Editing a minibinder against an I42 family protease inhibitor

The binder covers a patch of strands, loops and a helical segment on a protease inhibitor I42 family protein from Aestuariivita, where nonpolar side chains lie among polar and charged ones. All structures and outcomes here are computed, and none comes from an experiment.

Target sequence: MPGDLVIVTQQDRGREVPVSAGQVIELHLPENPTTGMRWSFDDHAGVEILEDRNDLTPNSAPGAASHRVFVLKILGGDTQLRLHRGQAWEPGTEPDATFDLRLRIE

Starting binder, 76 residues: SNYIEYLMILKRLVKEGKSLARPFKINGALFIKDGLEVYNAYFLIKGEEIKIKLEDGKKLTLSKDEFLKIVDEVLN

Co-folded model of the target and the binder:
Amino acid sequence: MPGDLVIVTQQDRGREVPVSAGQVIELHLPENPTTGMRWSFDDHAGVEILEDRNDLTPNSAPGAASHRVFVLKILGGDTQLRLHRGQAWEPGTEPDATFDLRLRIE
Amino acid sequence: SNYIEYLMILKRLVKEGKSLARPFKINGALFIKDGLEVYNAYFLIKGEEIKIKLEDGKKLTLSKDEFLKIVDEVLN
């Protein structure tokens, strides 16, 4: 159904998720904005990034964990999502987390 | 460790009137309903219902309002 969502979180890391062309996915990844460590795509061919935001847990104390949300539209080909979390101000340093997922068009 | 965050995602979707295209798994102890402990379970939001399937195959169906009340109790 148009408007039905696929939610992807870090528990899906390394898996394959069947999707339809034009489907919208919400990707939720852990990211604490106070650390300066930020998720970025290695590349995003095959998807269009519709939204890129941080959501805070409603009952969070100051400095508590939040998560990064990427809202992605599937452009119609099988796609490998690859992301890394690293220092935004020092590109090329070792990332502290990675995420990967295969999106398979049905 | 992530069940609170995952319940927050589901709570938002339910409040926004969204449905899921596939079940969403939450691991860990969450709540007890009708004598069943909901631990490792799959959640599916379809219209006004939240369907829960436990690992042993047992199922629960909650209304939107029932689900929100339970989630608020867990998050307090």

At the start, the binder's first helix lies against target Ile7, His28, Pro58 and His67, and the following loop makes backbone hydrogen bonds with target Leu5. All edits are to the binder, each step starting from the best design so far.

1. What does K18M+S19H do in that loop? Result: The predicted effect is strongly negative. Binder Lys18 rested on target Leu5, and Ser19 paired with its backbone. The variant cannot be placed reliably, and neither edit can be blamed alone.

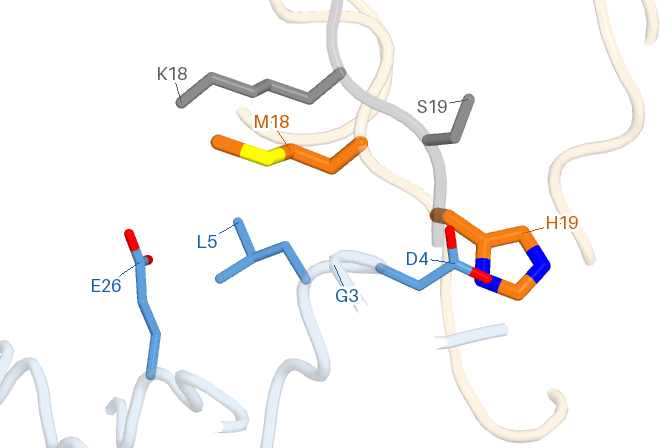
K18M+S19H near target Asp4, Leu5 and Glu26, with old side chains gray, new ones orange and target residues blue. Dashes in these pictures mark polar contacts in a single prediction; only those that persist from model to model count as bonds in the text.

2. How does N2Y+L13Y+R22I fare? Result: It is computed to be very unfavorable, with no dependable binding position. Binder Asn2 had no steady contact, but Leu13 touched target Ile7, and binder Arg22 formed a salt bridge with target Asp12. Crowding by the larger Tyr13 or loss of that charge pair could contribute.

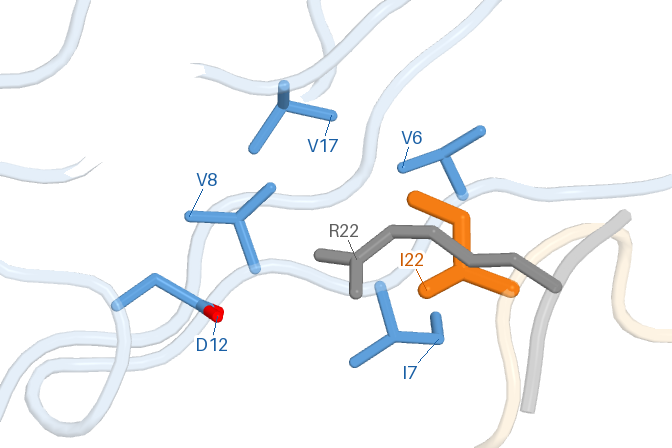
R22I overlaid on the earlier pose, near target Val6, Asp12 and Val17.

3. What follows from R12Q+L20M? Result: The calculation strongly disfavors it and finds no clear arrangement of the complex. Binder Arg12 made a salt bridge with target Glu26, which neutral glutamine cannot reproduce. Binder Leu20 lay against target Ile7, so either edit may matter.

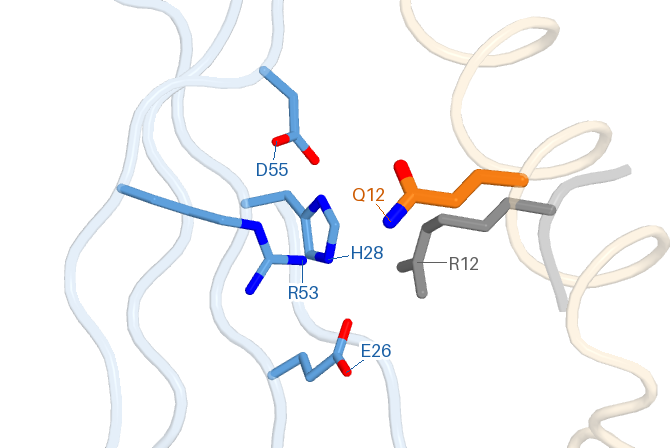
R12Q near target Glu26, His28 and Arg53.

4. What about M8N+S19N? Result: The predicted effect is positive, and both edits are carried forward. Binder Asn8 meets target Pro58 as methionine did. Binder Asn19 keeps the backbone bond to target Leu5 and adds contact with target Asp4. A neutral amide may suit that acidic neighbor, though neither edit is tested alone.

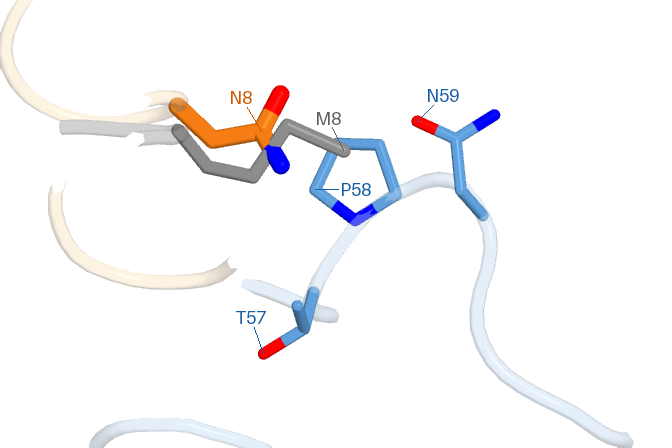
M8N near target Thr57, Pro58 and Asn59.

5. How does E5P+L20N compare? Result: It is computed to be unfavorable. Binder Pro5 still touches target His67 but lacks glutamate's hydrogen bond to it and contact with target Thr57. Binder Leu20 covered target Leu5 and Ile7, whereas asparagine only grazes target Asp4 and Leu5, suggesting poorer nonpolar packing. The salt bridge from binder Lys46 to target Asp4 also disappears.

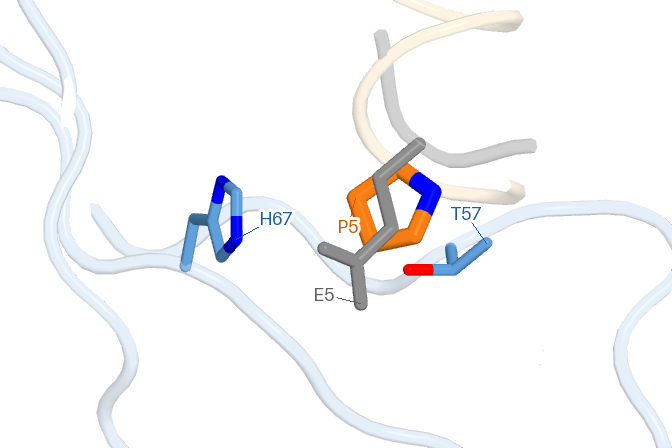
E5P beside target Thr57 and His67.

6. What does R22H do alone? Result: It is disfavored by the calculation. In the best design so far, binder Arg22 only brushes target Leu5 and Val17. Histidine settles against target Val6 and Pro18, hydrogen bonding to the latter's backbone, and binder Leu75 reaches target Asn59. These added contacts do not explain the decline.

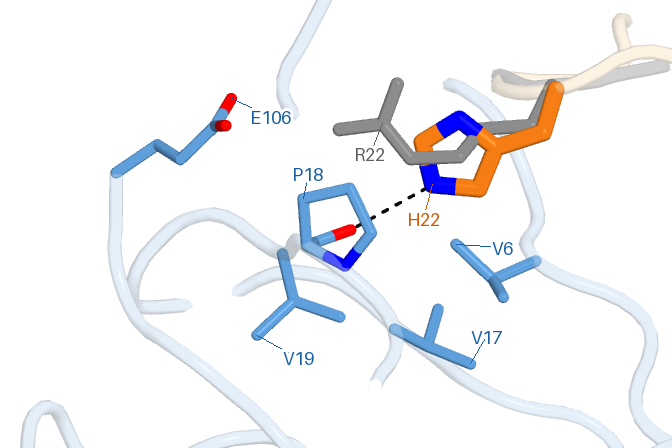
R22H near target Val6, Val17 and Pro18.

7. What comes of K25R+G28E+A41P? Result: The combination is computed to be favorable and becomes the best design so far. Binder Arg25 keeps lysine's backbone hydrogen bond to target Gln11, while loop positions 28 and 41 have no steady target contact before or after. Binder Asn27 now also touches target Gln11 and bonds to it through its own backbone. The edits may together reshape the loop.

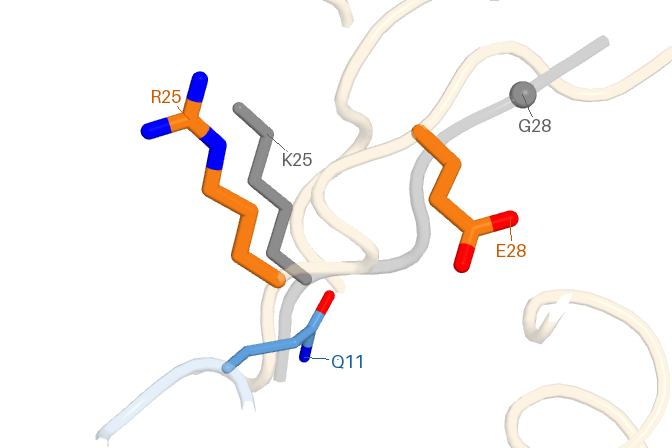
K25R and G28E with target Gln11.

8. What is the effect of K59E? Result: The predicted effect is about neutral, and the edit is not kept. Neither side chain at this binder strand position steadily touches the target, which may be why reversing the charge matters little.

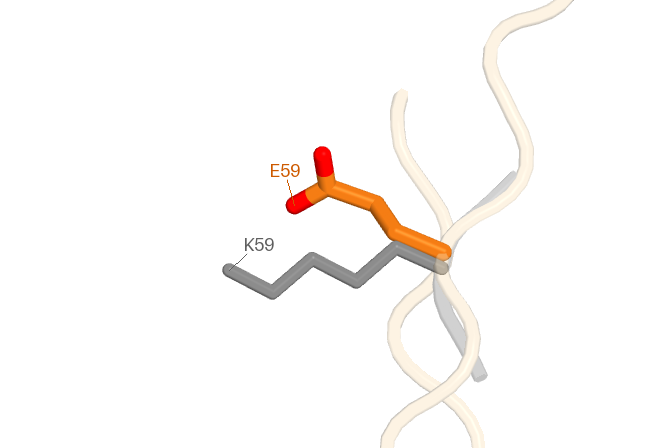
K59E, with no target residue close enough to draw.

9. How does R12H fare? Result: It is computed to be highly unfavorable. Binder Arg12 paired with target Glu26, despite the like charge of target Arg53 nearby. With histidine, the binder has no reliable placement. This single edit suggests that arginine's reach, positive charge or both matter here.

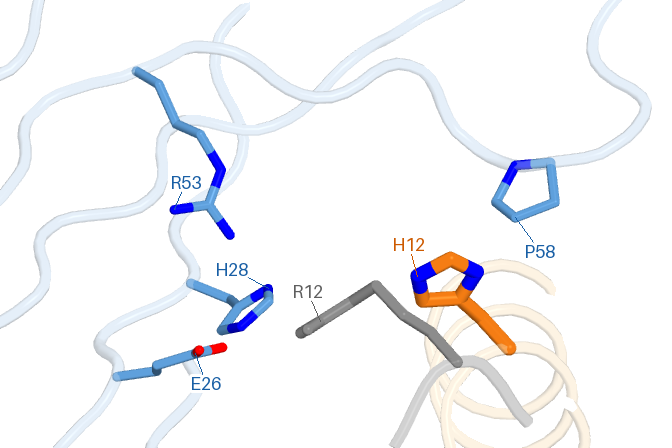
R12H near target Glu26, His28 and Arg53.

10. What happens with Y6F+R12W+L20P? Result: The predicted effect is large and negative, leaving the binding position uncertain. Binder Tyr6, which met target Thr9 and Gln11, loses its hydroxyl. Tryptophan cannot form the salt bridge to target Glu26, and proline replaces a leucine that rested on target Ile7. Their separate costs are unknown.

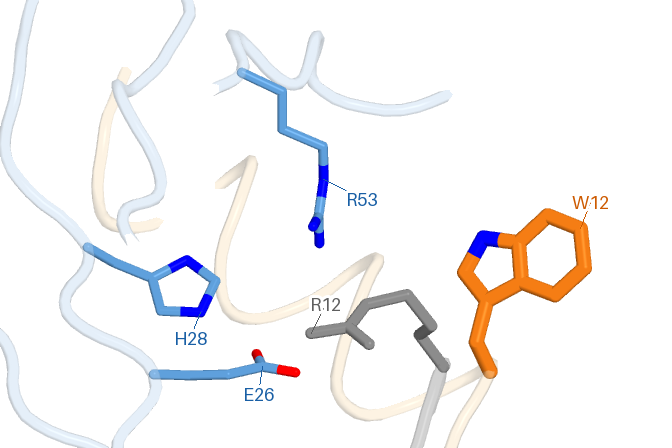
R12W overlaid on the earlier pose, near target Glu26, His28 and Arg53.

11. And L13I+R22M+R25N? Result: This set is strongly disfavored by the calculation. Binder Leu13 met target Ile7, binder Arg22 lay along target Val6 and Val17, and binder Arg25 bonded through its backbone to target Gln11. No trustworthy complex emerges to show which change matters.

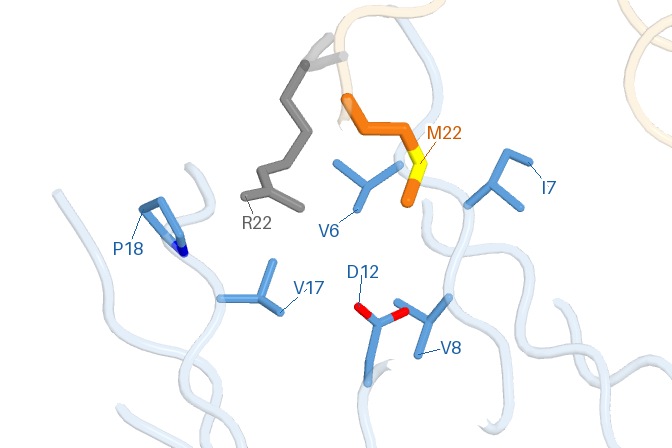
R22M overlaid on the earlier pose, near target Val6, Asp12 and Val17.

12. What does R12F+F24Y bring? Result: The pair is computed to be very unfavorable, with no settled fit. Binder position 12 again loses the charge that paired with target Glu26, consistent with step 9. Tyrosine also adds a hydroxyl to binder Phe24, which sat against target Ile7 and Thr9.

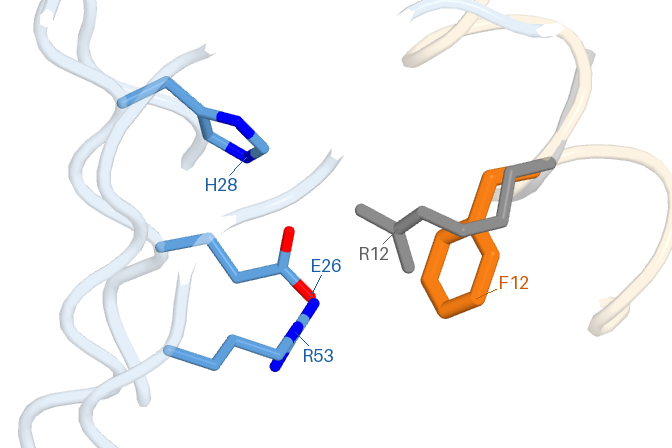
R12F overlaid on the earlier pose, near target Glu26, His28 and Arg53.

13. How does R22F compare? Result: The calculation disfavors it heavily. Binder Arg22 leaned on target Val6 and Val17, yet phenylalanine yields no convincing placement despite those nonpolar neighbors. Together with step 6, this suggests that a ring is a poor substitute for the long, flexible, charged side chain.

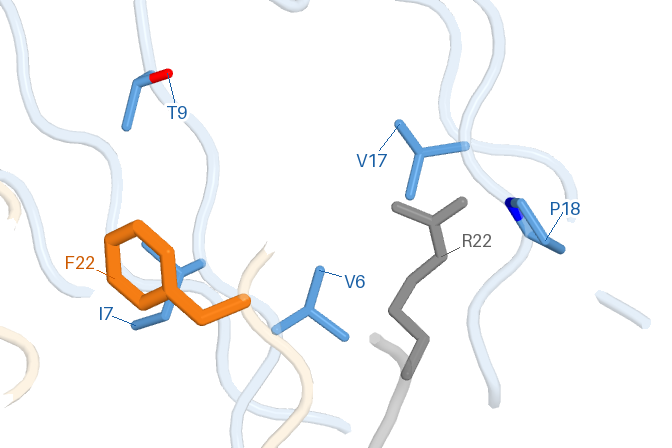
R22F overlaid on the earlier pose, near target Val6, Ile7 and Val17.

14. What follows from E5F+N19E+N76H? Result: The predicted effect is strongly negative. Binder Phe5 keeps contact with target His67 and adds target His28 and Thr57, while binder His76 newly grazes target Asn59. However, binder Glu19 brings negative charge near target Asp4 and loses the backbone bond to target Leu5, and binder Lys18 loses its contact there too. Repulsion may displace the loop.

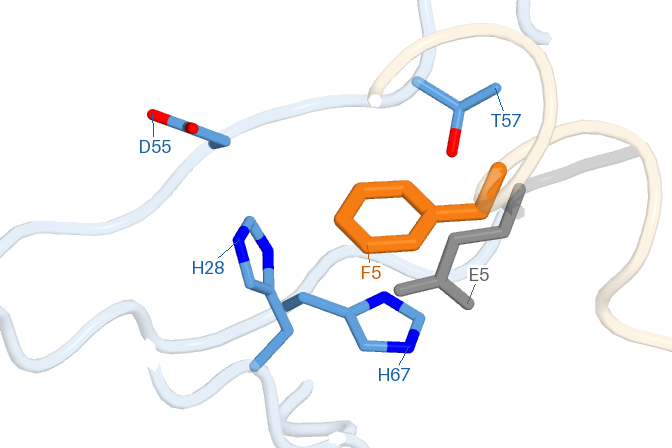
E5F near target His28, Thr57 and His67.

15. What does L30I do? Result: It is favored by the calculation and carried forward. Neither leucine nor isoleucine at this site in the binder's first strand steadily touches the target, so contacts do not explain the gain. Isoleucine's general preference for strands is one possible reason.

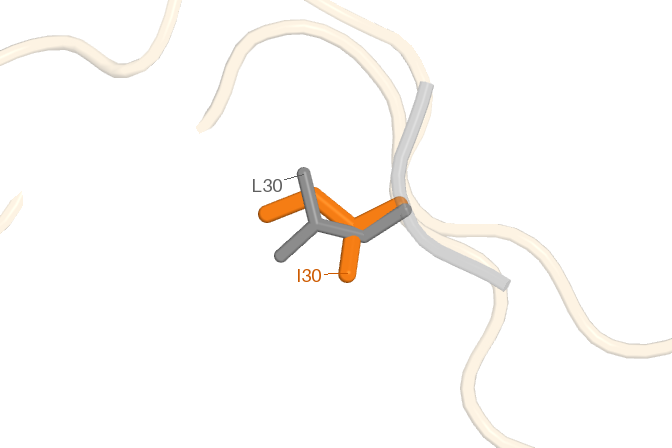
L30I, with no target residue close enough to draw.

16. How does N2D+L13E+R25L fare? Result: It is computed to be highly unfavorable, and the binder cannot be positioned reliably. Binder Asn2 only brushed target Gln10, and binder Arg25 bonded to target Gln11 through its backbone. Binder Leu13 covered target Ile7, where a charge would plausibly be costly, though that edit is not isolated.

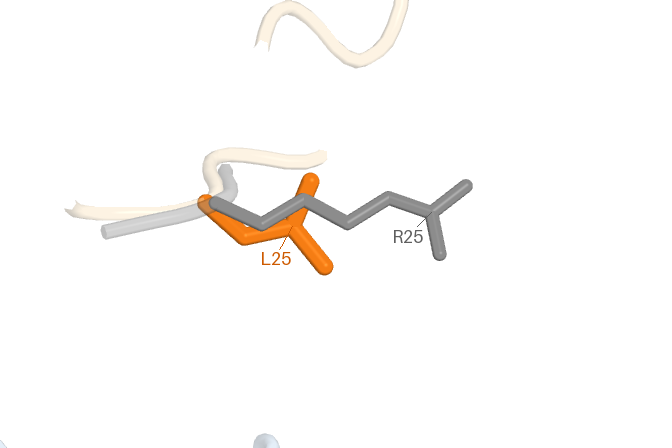
R25L overlaid on the earlier pose, with no target residue close enough to draw.

The best design overall comes from step 15 and carries M8N+S19N+K25R+G28E+L30I+A41P. It is computed to be far more favorable than the start, and its interface is predicted with confidence.

Final binder: SNYIEYLNILKRLVKEGKNLARPFRINEAIFIKDGLEVYNPYFLIKGEEIKIKLEDGKKLTLSKDEFLKIVDEVLN

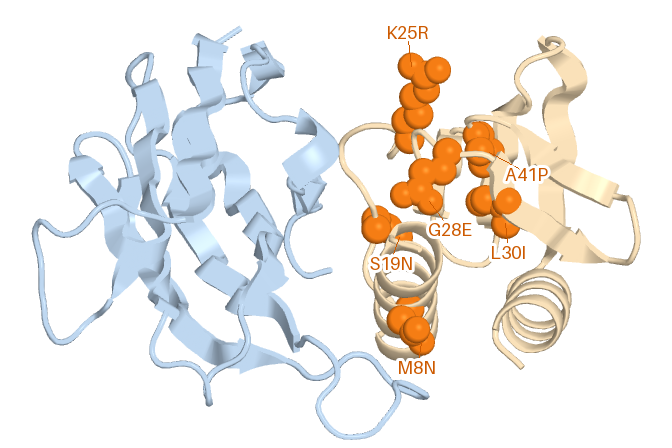
The final complex, with the target pale blue, the binder pale orange and side chains that differ from the start as orange spheres.

The predictions favor nonpolar binder side chains over target Ile7, supplied by Leu13, Leu20 and Phe24, with binder Ile9 against target His28. Binder Asn19 and Ala21 pair with the backbone of target Leu5, and the backbones of binder Arg25 and Asn27 bond to target Gln11. Along the binder helix, Glu5 meets target His67, aromatic Tyr6 meets target Thr9 and Gln11, and small, polar Asn8 meets target Pro58. Away from the interface, isoleucine is preferred to leucine at binder position 30.

The predictions also favor arginine at binder positions 12 and 22. Every variant replacing either fares worse, although the salt bridge to target Glu26 is not among the final design's contacts, and binder Arg22 there rests only on target Val6. More tentatively, since the evidence comes from combined edits, they argue against negative charge beside target Asp4, polar or charged replacements over target Ile7, and changes that disturb the backbone pairing with target Leu5.